The target is an SDR family oxidoreductase from Rhodococcus.

Target sequence: MNPVHDSTIFVVGGDHGLGLLIAHRLVKLGAQRIGLIGCDVKQGEIAARGLFESASGIWALSGAGNLSSNDDAGRVVAELAASLGDADILINCLPGDNAVTDVVLKSMRALGHGTVVHVGGTCESDSGGVRVRWVAVDEDLVVANEVLARLEHN

Starting binder sequence: MLLIRDLYPDEKEFLENFDKIVDAIARVAKKYNIEKDDEKAAELLKRLQKLNEKVKSGEAEVKVNILIQYVDQLVNNMIRSKDIEDELKKVLKN

The two are predicted to dock like this:
Amino acid sequence: MNPVHDSTIFVVGGDHGLGLLIAHRLVKLGAQRIGLIGCDVKQGEIAARGLFESASGIWALSGAGNLSSNDDAGRVVAELAASLGDADILINCLPGDNAVTDVVLKSMRALGHGTVVHVGGTCESDSGGVRVRWVAVDEDLVVANEVLARLEHN
Amino acid sequence: MLLIRDLYPDEKEFLENFDKIVDAIARVAKKYNIEKDDEKAAELLKRLQKLNEKVKSGEAEVKVNILIQYVDQLVNNMIRSKDIEDELKKVLKN
């Protein structure tokens, strides 16, 4: 069983840096549907194209917007969901709470299904059938792979 | 990769022709038996057709950059020979 393969995965901050690294690792683990969420249309398109070119059968789209705006975060999430499906897994690589996480968590709670992973913490909580996990990441590739392995157990 | 931005540098022109572009892709998929032989391409095409209907009805609002990325990935997933690539370039060019 490979939940990475069967899930729609959104990666906030996935158009560069650690988020993009995690997205590439998800592709190596068999992810087929990835939505990247960032602030820059061009950077996101380049990142999504890189994922598409890195594996056969990957479907990777990037949305961009003002991620501190609830309205704009809602728009970005909605257009990716209309294209890829509702997120089953959200990986947040941006510091702190943000509007994207709030929008996606609300949707997952309404559906009674989903997992949110916040990069940079070690705490874990469970809320109404939705799992919220904090993982400490030192931007080391080994640590990033360990985060992804824990997603497979869920 | 066949990039839709190379064929349609003007995003407004791409949007105005989006319905025709989706139909042209579907015709190529049928002509080359892709709908039968390639489950992934067939699934992507069906989702694109449904997305197009939602956009036309106003049920969904999707910015052009998402639609361009979607078309890019679908058409490149369909390209298995030079003949398919050449026909896609021909039917998609305005």

All structures here are predicted by computer, and each outcome is calculated from the modelled interface rather than measured.

Binder loop residue K63 lies against the target's R75, a like charge, and its backbone hydrogen-bonds to target E79. What does K63D do?

Result: It is predicted to impair binding. D63 keeps the backbone bond but loses the R75 contact and places a negative charge near E79, probably trading one repulsion for another. Binder Q69 also loses touch with target L61.

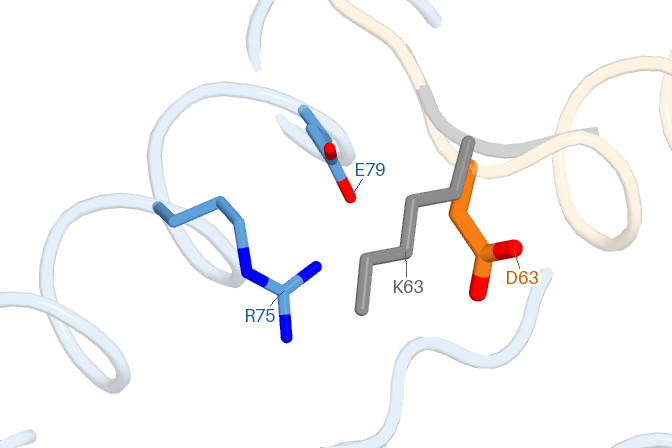
K63D near target R75 and E79, with the old side chain in gray, the new one in orange and target residues in blue. Here and below, any dashes link polar atoms that lie close in one sampled model; the discussion ignores those that don't recur across predictions.

Binder loop residue L3 rests against target R49. How does L3M compare with the starting design?

Result: This variant is predicted to destabilize the complex, so L3 stays. Methionine touches the same arginine, and the contacts do not explain the difference.

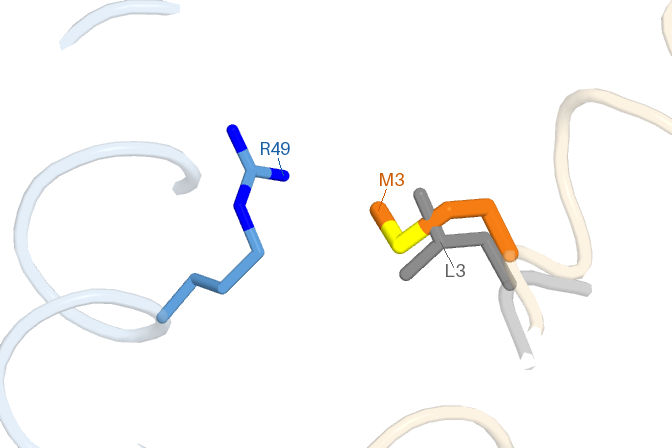
L3M beside target R49.

In the binder's third helix, Y70 touches target W59 and S83. What follows from Y70A?

Result: The replacement is predicted to improve binding and gives the best design so far. A70 touches W59 but not S83. Binder R47, K63 and Q73 gain packing against target R33, E79 and W59 respectively, although K63 loses its backbone bond. A small side chain may let the surrounding residues settle closer.

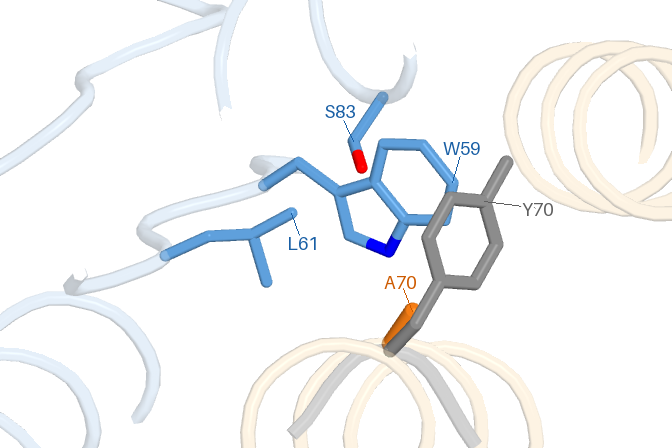
Y70A with target W59, L61 and S83.

On the same helix, Q73 lies against target F52 and W59 and hydrogen-bonds to the backbone of target A60. What happens when Q73F is added?

Result: Binding is predicted to be severely impaired, and Q73 stays. The binder cannot be placed reliably, so its new contacts are unknown. Phenylalanine's side chain cannot bond to A60, which may contribute.

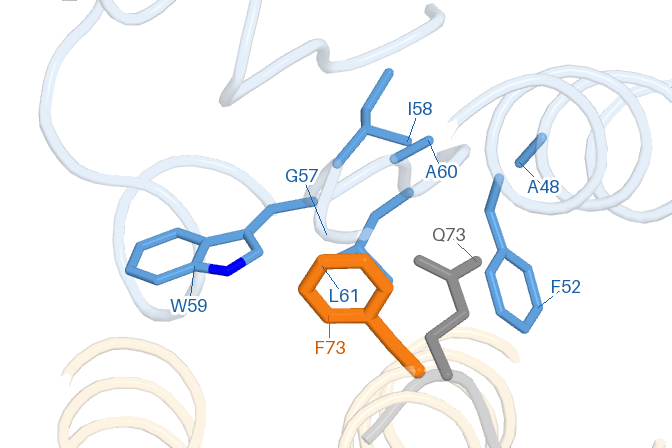
Q73F with target F52, W59 and A60.

Binder loop residue V62 only grazes target E79, A82 and S83. How does V62M fare?

Result: It is predicted to destabilize the complex and is dropped. M62 packs against E79, and contacts appear elsewhere, including a hydrogen bond from binder K40 to target Q32. However, binder R47 parts from target R33, and binder L51 from target S83. These losses may outweigh the gains.

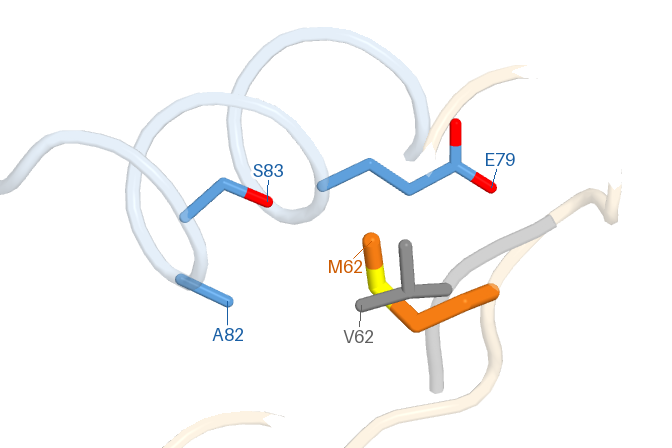
V62M near target E79, A82 and S83.

Binder R5 forms a salt bridge with target E45, binder K63 touches target R75 and E79, and I66, in the third helix, also meets E79. What is the effect of R5N/K63D/I66Y?

Result: The combination is predicted to impair binding greatly and is set aside. No dependable arrangement of the complex emerges. Asparagine cannot keep the salt bridge, and K63D is unfavorable in the starting design, but the blame cannot be divided among the three.

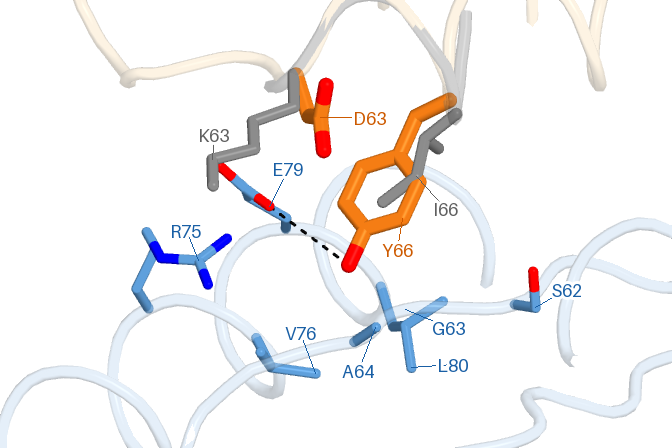
I66Y and K63D with target R75, E79 and L80.

R47, in the binder's second helix, touches target W59 and the like-charged R33, and hydrogen-bonds to the backbone of target L84. What does R47K change?

Result: A less stable complex is predicted, so arginine stays. K47 still meets W59 and remains near the charge of R33, but loses both the R33 packing and the L84 bond. Arginine's broad, flat tip probably offers contacts that lysine's amine cannot.

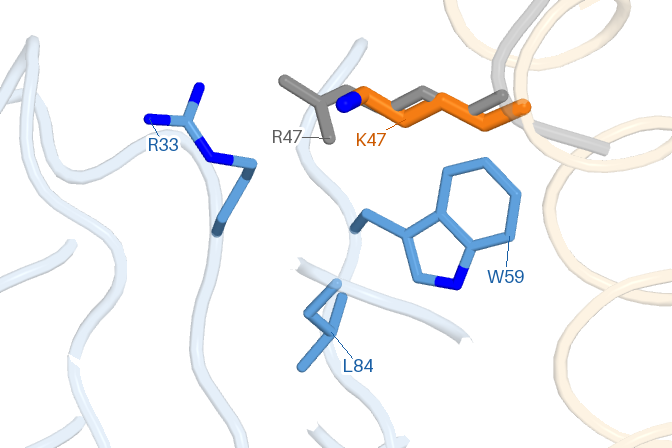
R47K with target R33, W59 and L84.

One turn away, binder L44 sits against target G57 and W59. How does the complex respond to L44F?

Result: The replacement is predicted to impair binding and is not kept. F44 touches W59 but not G57. Binder L74 gains contact with W59, while binder K40 leaves G57 and R47 no longer packs against R33 or W59. The rigid ring may displace its neighbors.

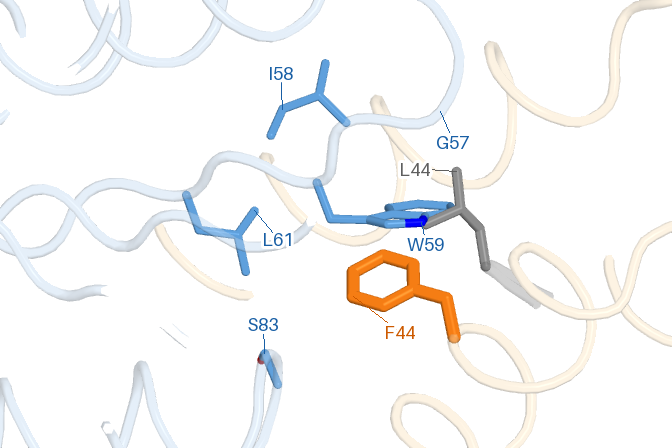
L44F with target G57 and W59.

The best design so far has A70 against target W59. What comes of A70I?

Result: Isoleucine is predicted to destabilize the complex sharply, and alanine stays. The binder shifts, leaving I70 only brushing W59. New contacts include a salt bridge from binder D6 to target K42, but binder M1 leaves target F52 and E53, and K40 leaves target G57. Since tyrosine also trails alanine, this spot seems to suit a small side chain.

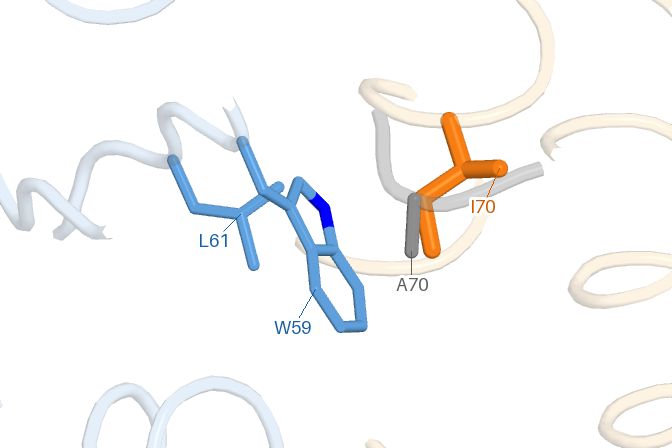
A70I beside target W59 and L61.

N77, in the binder's third helix, touches target F52 and hydrogen-bonds to the backbone of target G57. What does N77Q do?

Result: Binding is predicted to improve, making this the best design so far. Q77 keeps both contacts and adds a hydrogen bond to target S56. Binder R80 now touches F52 and bonds to its backbone, and K63 regains its backbone bond to target E79. The extra methylene probably lets the amide reach more of the target's loop.

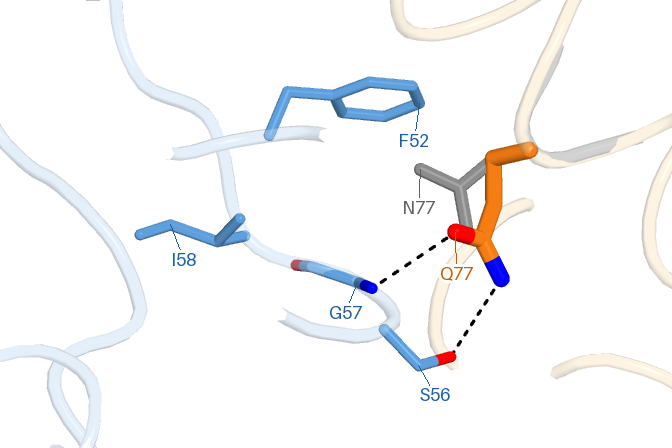
N77Q with target F52, S56 and G57.

With Y70A/N77Q in place, binder Q73 still touches target F52 and W59 and bonds to the A60 backbone. How does Q73R fare?

Result: It is predicted to impair binding severely and is not carried forward from this variant. The model yields no trustworthy placement of the binder, so there are no contacts to explain why.

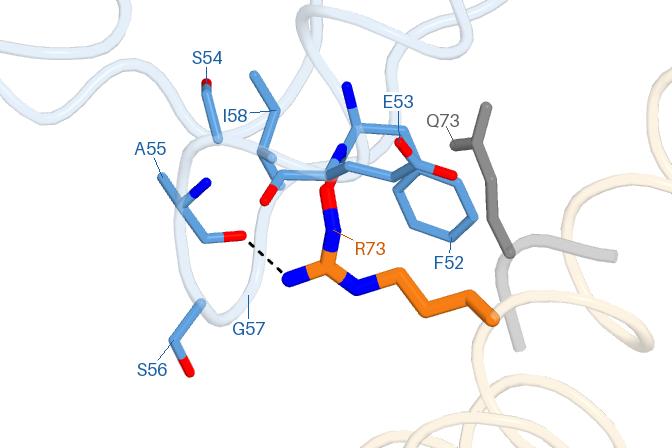
Q73R near target F52, S56 and G57.

L51, in the binder's second helix, rests on target A82 and S83. What is the effect of L51I?

Result: A much less stable complex is predicted, and leucine stays. I51 touches the same residues, but binder R47 loses its packing against target R33, and Q77 its bond to target S56. Branching next to the backbone may alter how the helix sits, though the contacts hardly account for so large an effect.

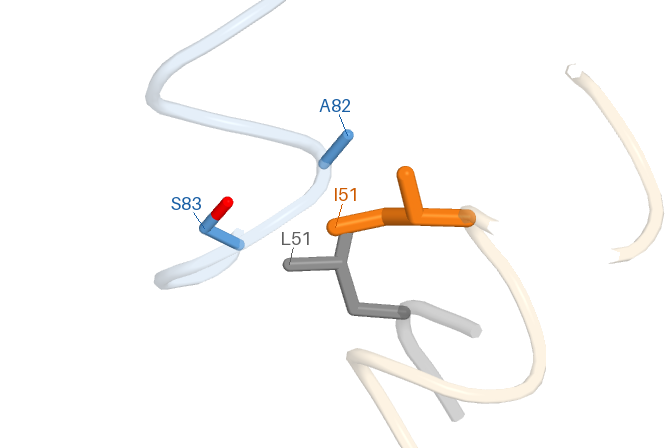
L51I beside target A82 and S83.

In the binder's third helix, Q73 meets target F52, W59 and A60, L74 has no consistent target contact, and R80 touches F52 and bonds to the backbones of target F52 and A55. What happens with Q73R/L74V/R80E?

Result: Together they are predicted to stabilize the complex, and this becomes the best design so far. R73 keeps glutamine's contacts, including the A60 bond, V74 touches W59, and E80 hydrogen-bonds to target S56. Binder L44 and Q69 gain contact with target G57 and L61 respectively, while R47 loses its bond to target L84.

Q73R alone is strongly unfavorable in the same background, so its effect evidently depends on one or both companions. They may help seat the arginine, but no single replacement can take the credit.

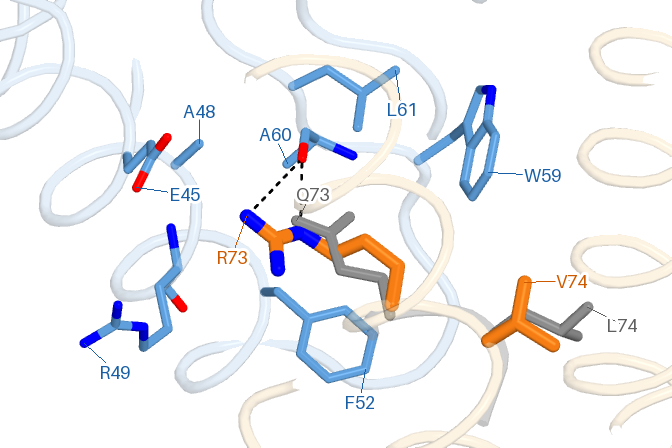
Q73R and L74V with target F52, W59 and A60.

In this background, binder L51 still lies against target A82 and S83. What follows from L51N?

Result: The variant is predicted to impair binding greatly and is dropped. N51 hydrogen-bonds to S83 but gives up the packing, and binder K63 loses its backbone bond to target E79. Taken with L51I, this suggests that the site needs both leucine's nonpolar character and its shape.

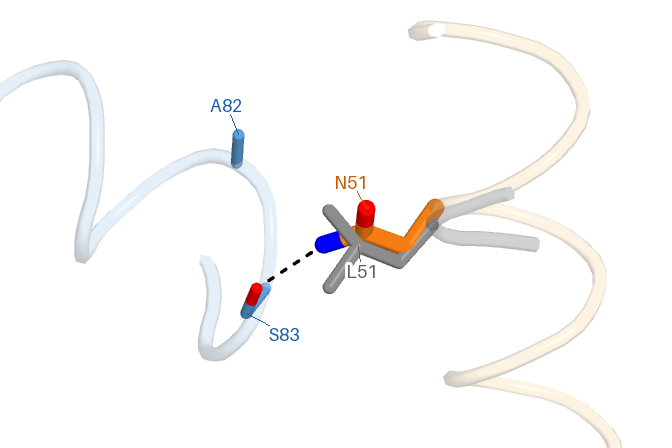
L51N beside target A82 and S83.

Binder R73 lies against target F52 and W59 and bonds to the A60 backbone. How does R73W compare?

Result: Tryptophan is predicted to destabilize the complex greatly, so arginine stays. W73 keeps the A60 bond and the F52 contact, but leaves W59 for target A48 and R49. The bond alone is apparently not enough. As with phenylalanine, a rigid ring may fit poorly where a flexible chain can touch both target aromatics.

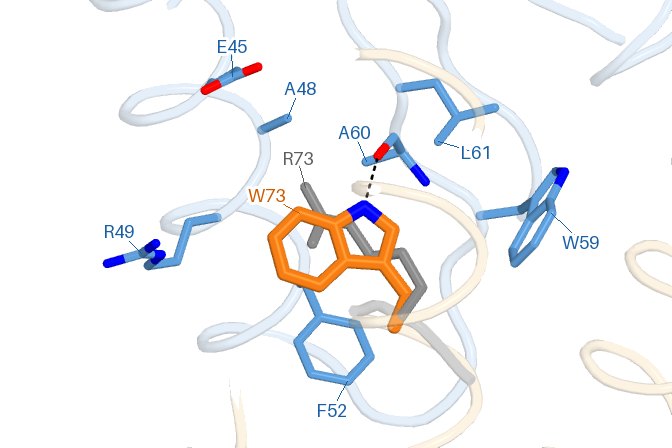
R73W with target A48, R49, F52, W59 and A60.

The best design overall carries Y70A/Q73R/L74V/N77Q/R80E and is predicted to bind far better than the start.

Final binder sequence: MLLIRDLYPDEKEFLENFDKIVDAIARVAKKYNIEKDDEKAAELLKRLQKLNEKVKSGEAEVKVNILIQAVDRVVNQMIESKDIEDELKKVLKN

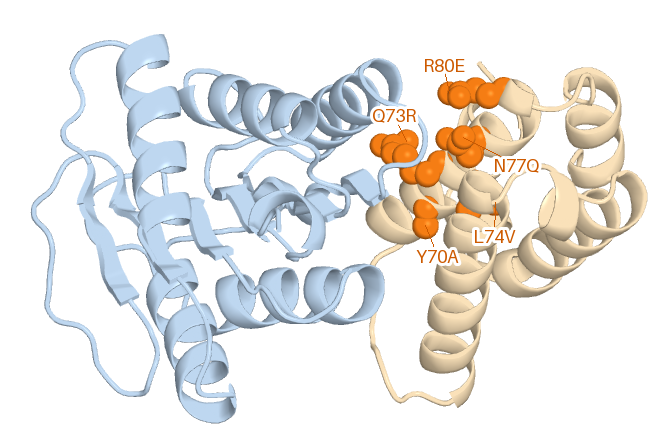
The final complex, with the target in pale blue, the binder in pale orange and side chains that differ from the start as orange spheres.

The predictions favor a binder whose third helix fits closely over target F52 and W59 and hydrogen-bonds to the nearby backbone. That means a small alanine at binder position 70, glutamine at 77, and a flexible polar side chain at 73 that touches both rings and bonds to target A60. Glutamine serves at 73, while arginine is favored only in the variant that also has V74 and E80.

In the second helix, the predictions prefer L44 and R47 against target W59, and leucine specifically at 51, against target A82 and S83. In the binder's loops they favor keeping L3, V62 and K63. The salt bridge from R5 to target E45 also persists, though its contribution is not isolated.

They weigh against bulk at binder position 70, aromatic rings at 44 or 73, isoleucine or asparagine at 51, lysine at 47, and aspartate at 63 beside target E79.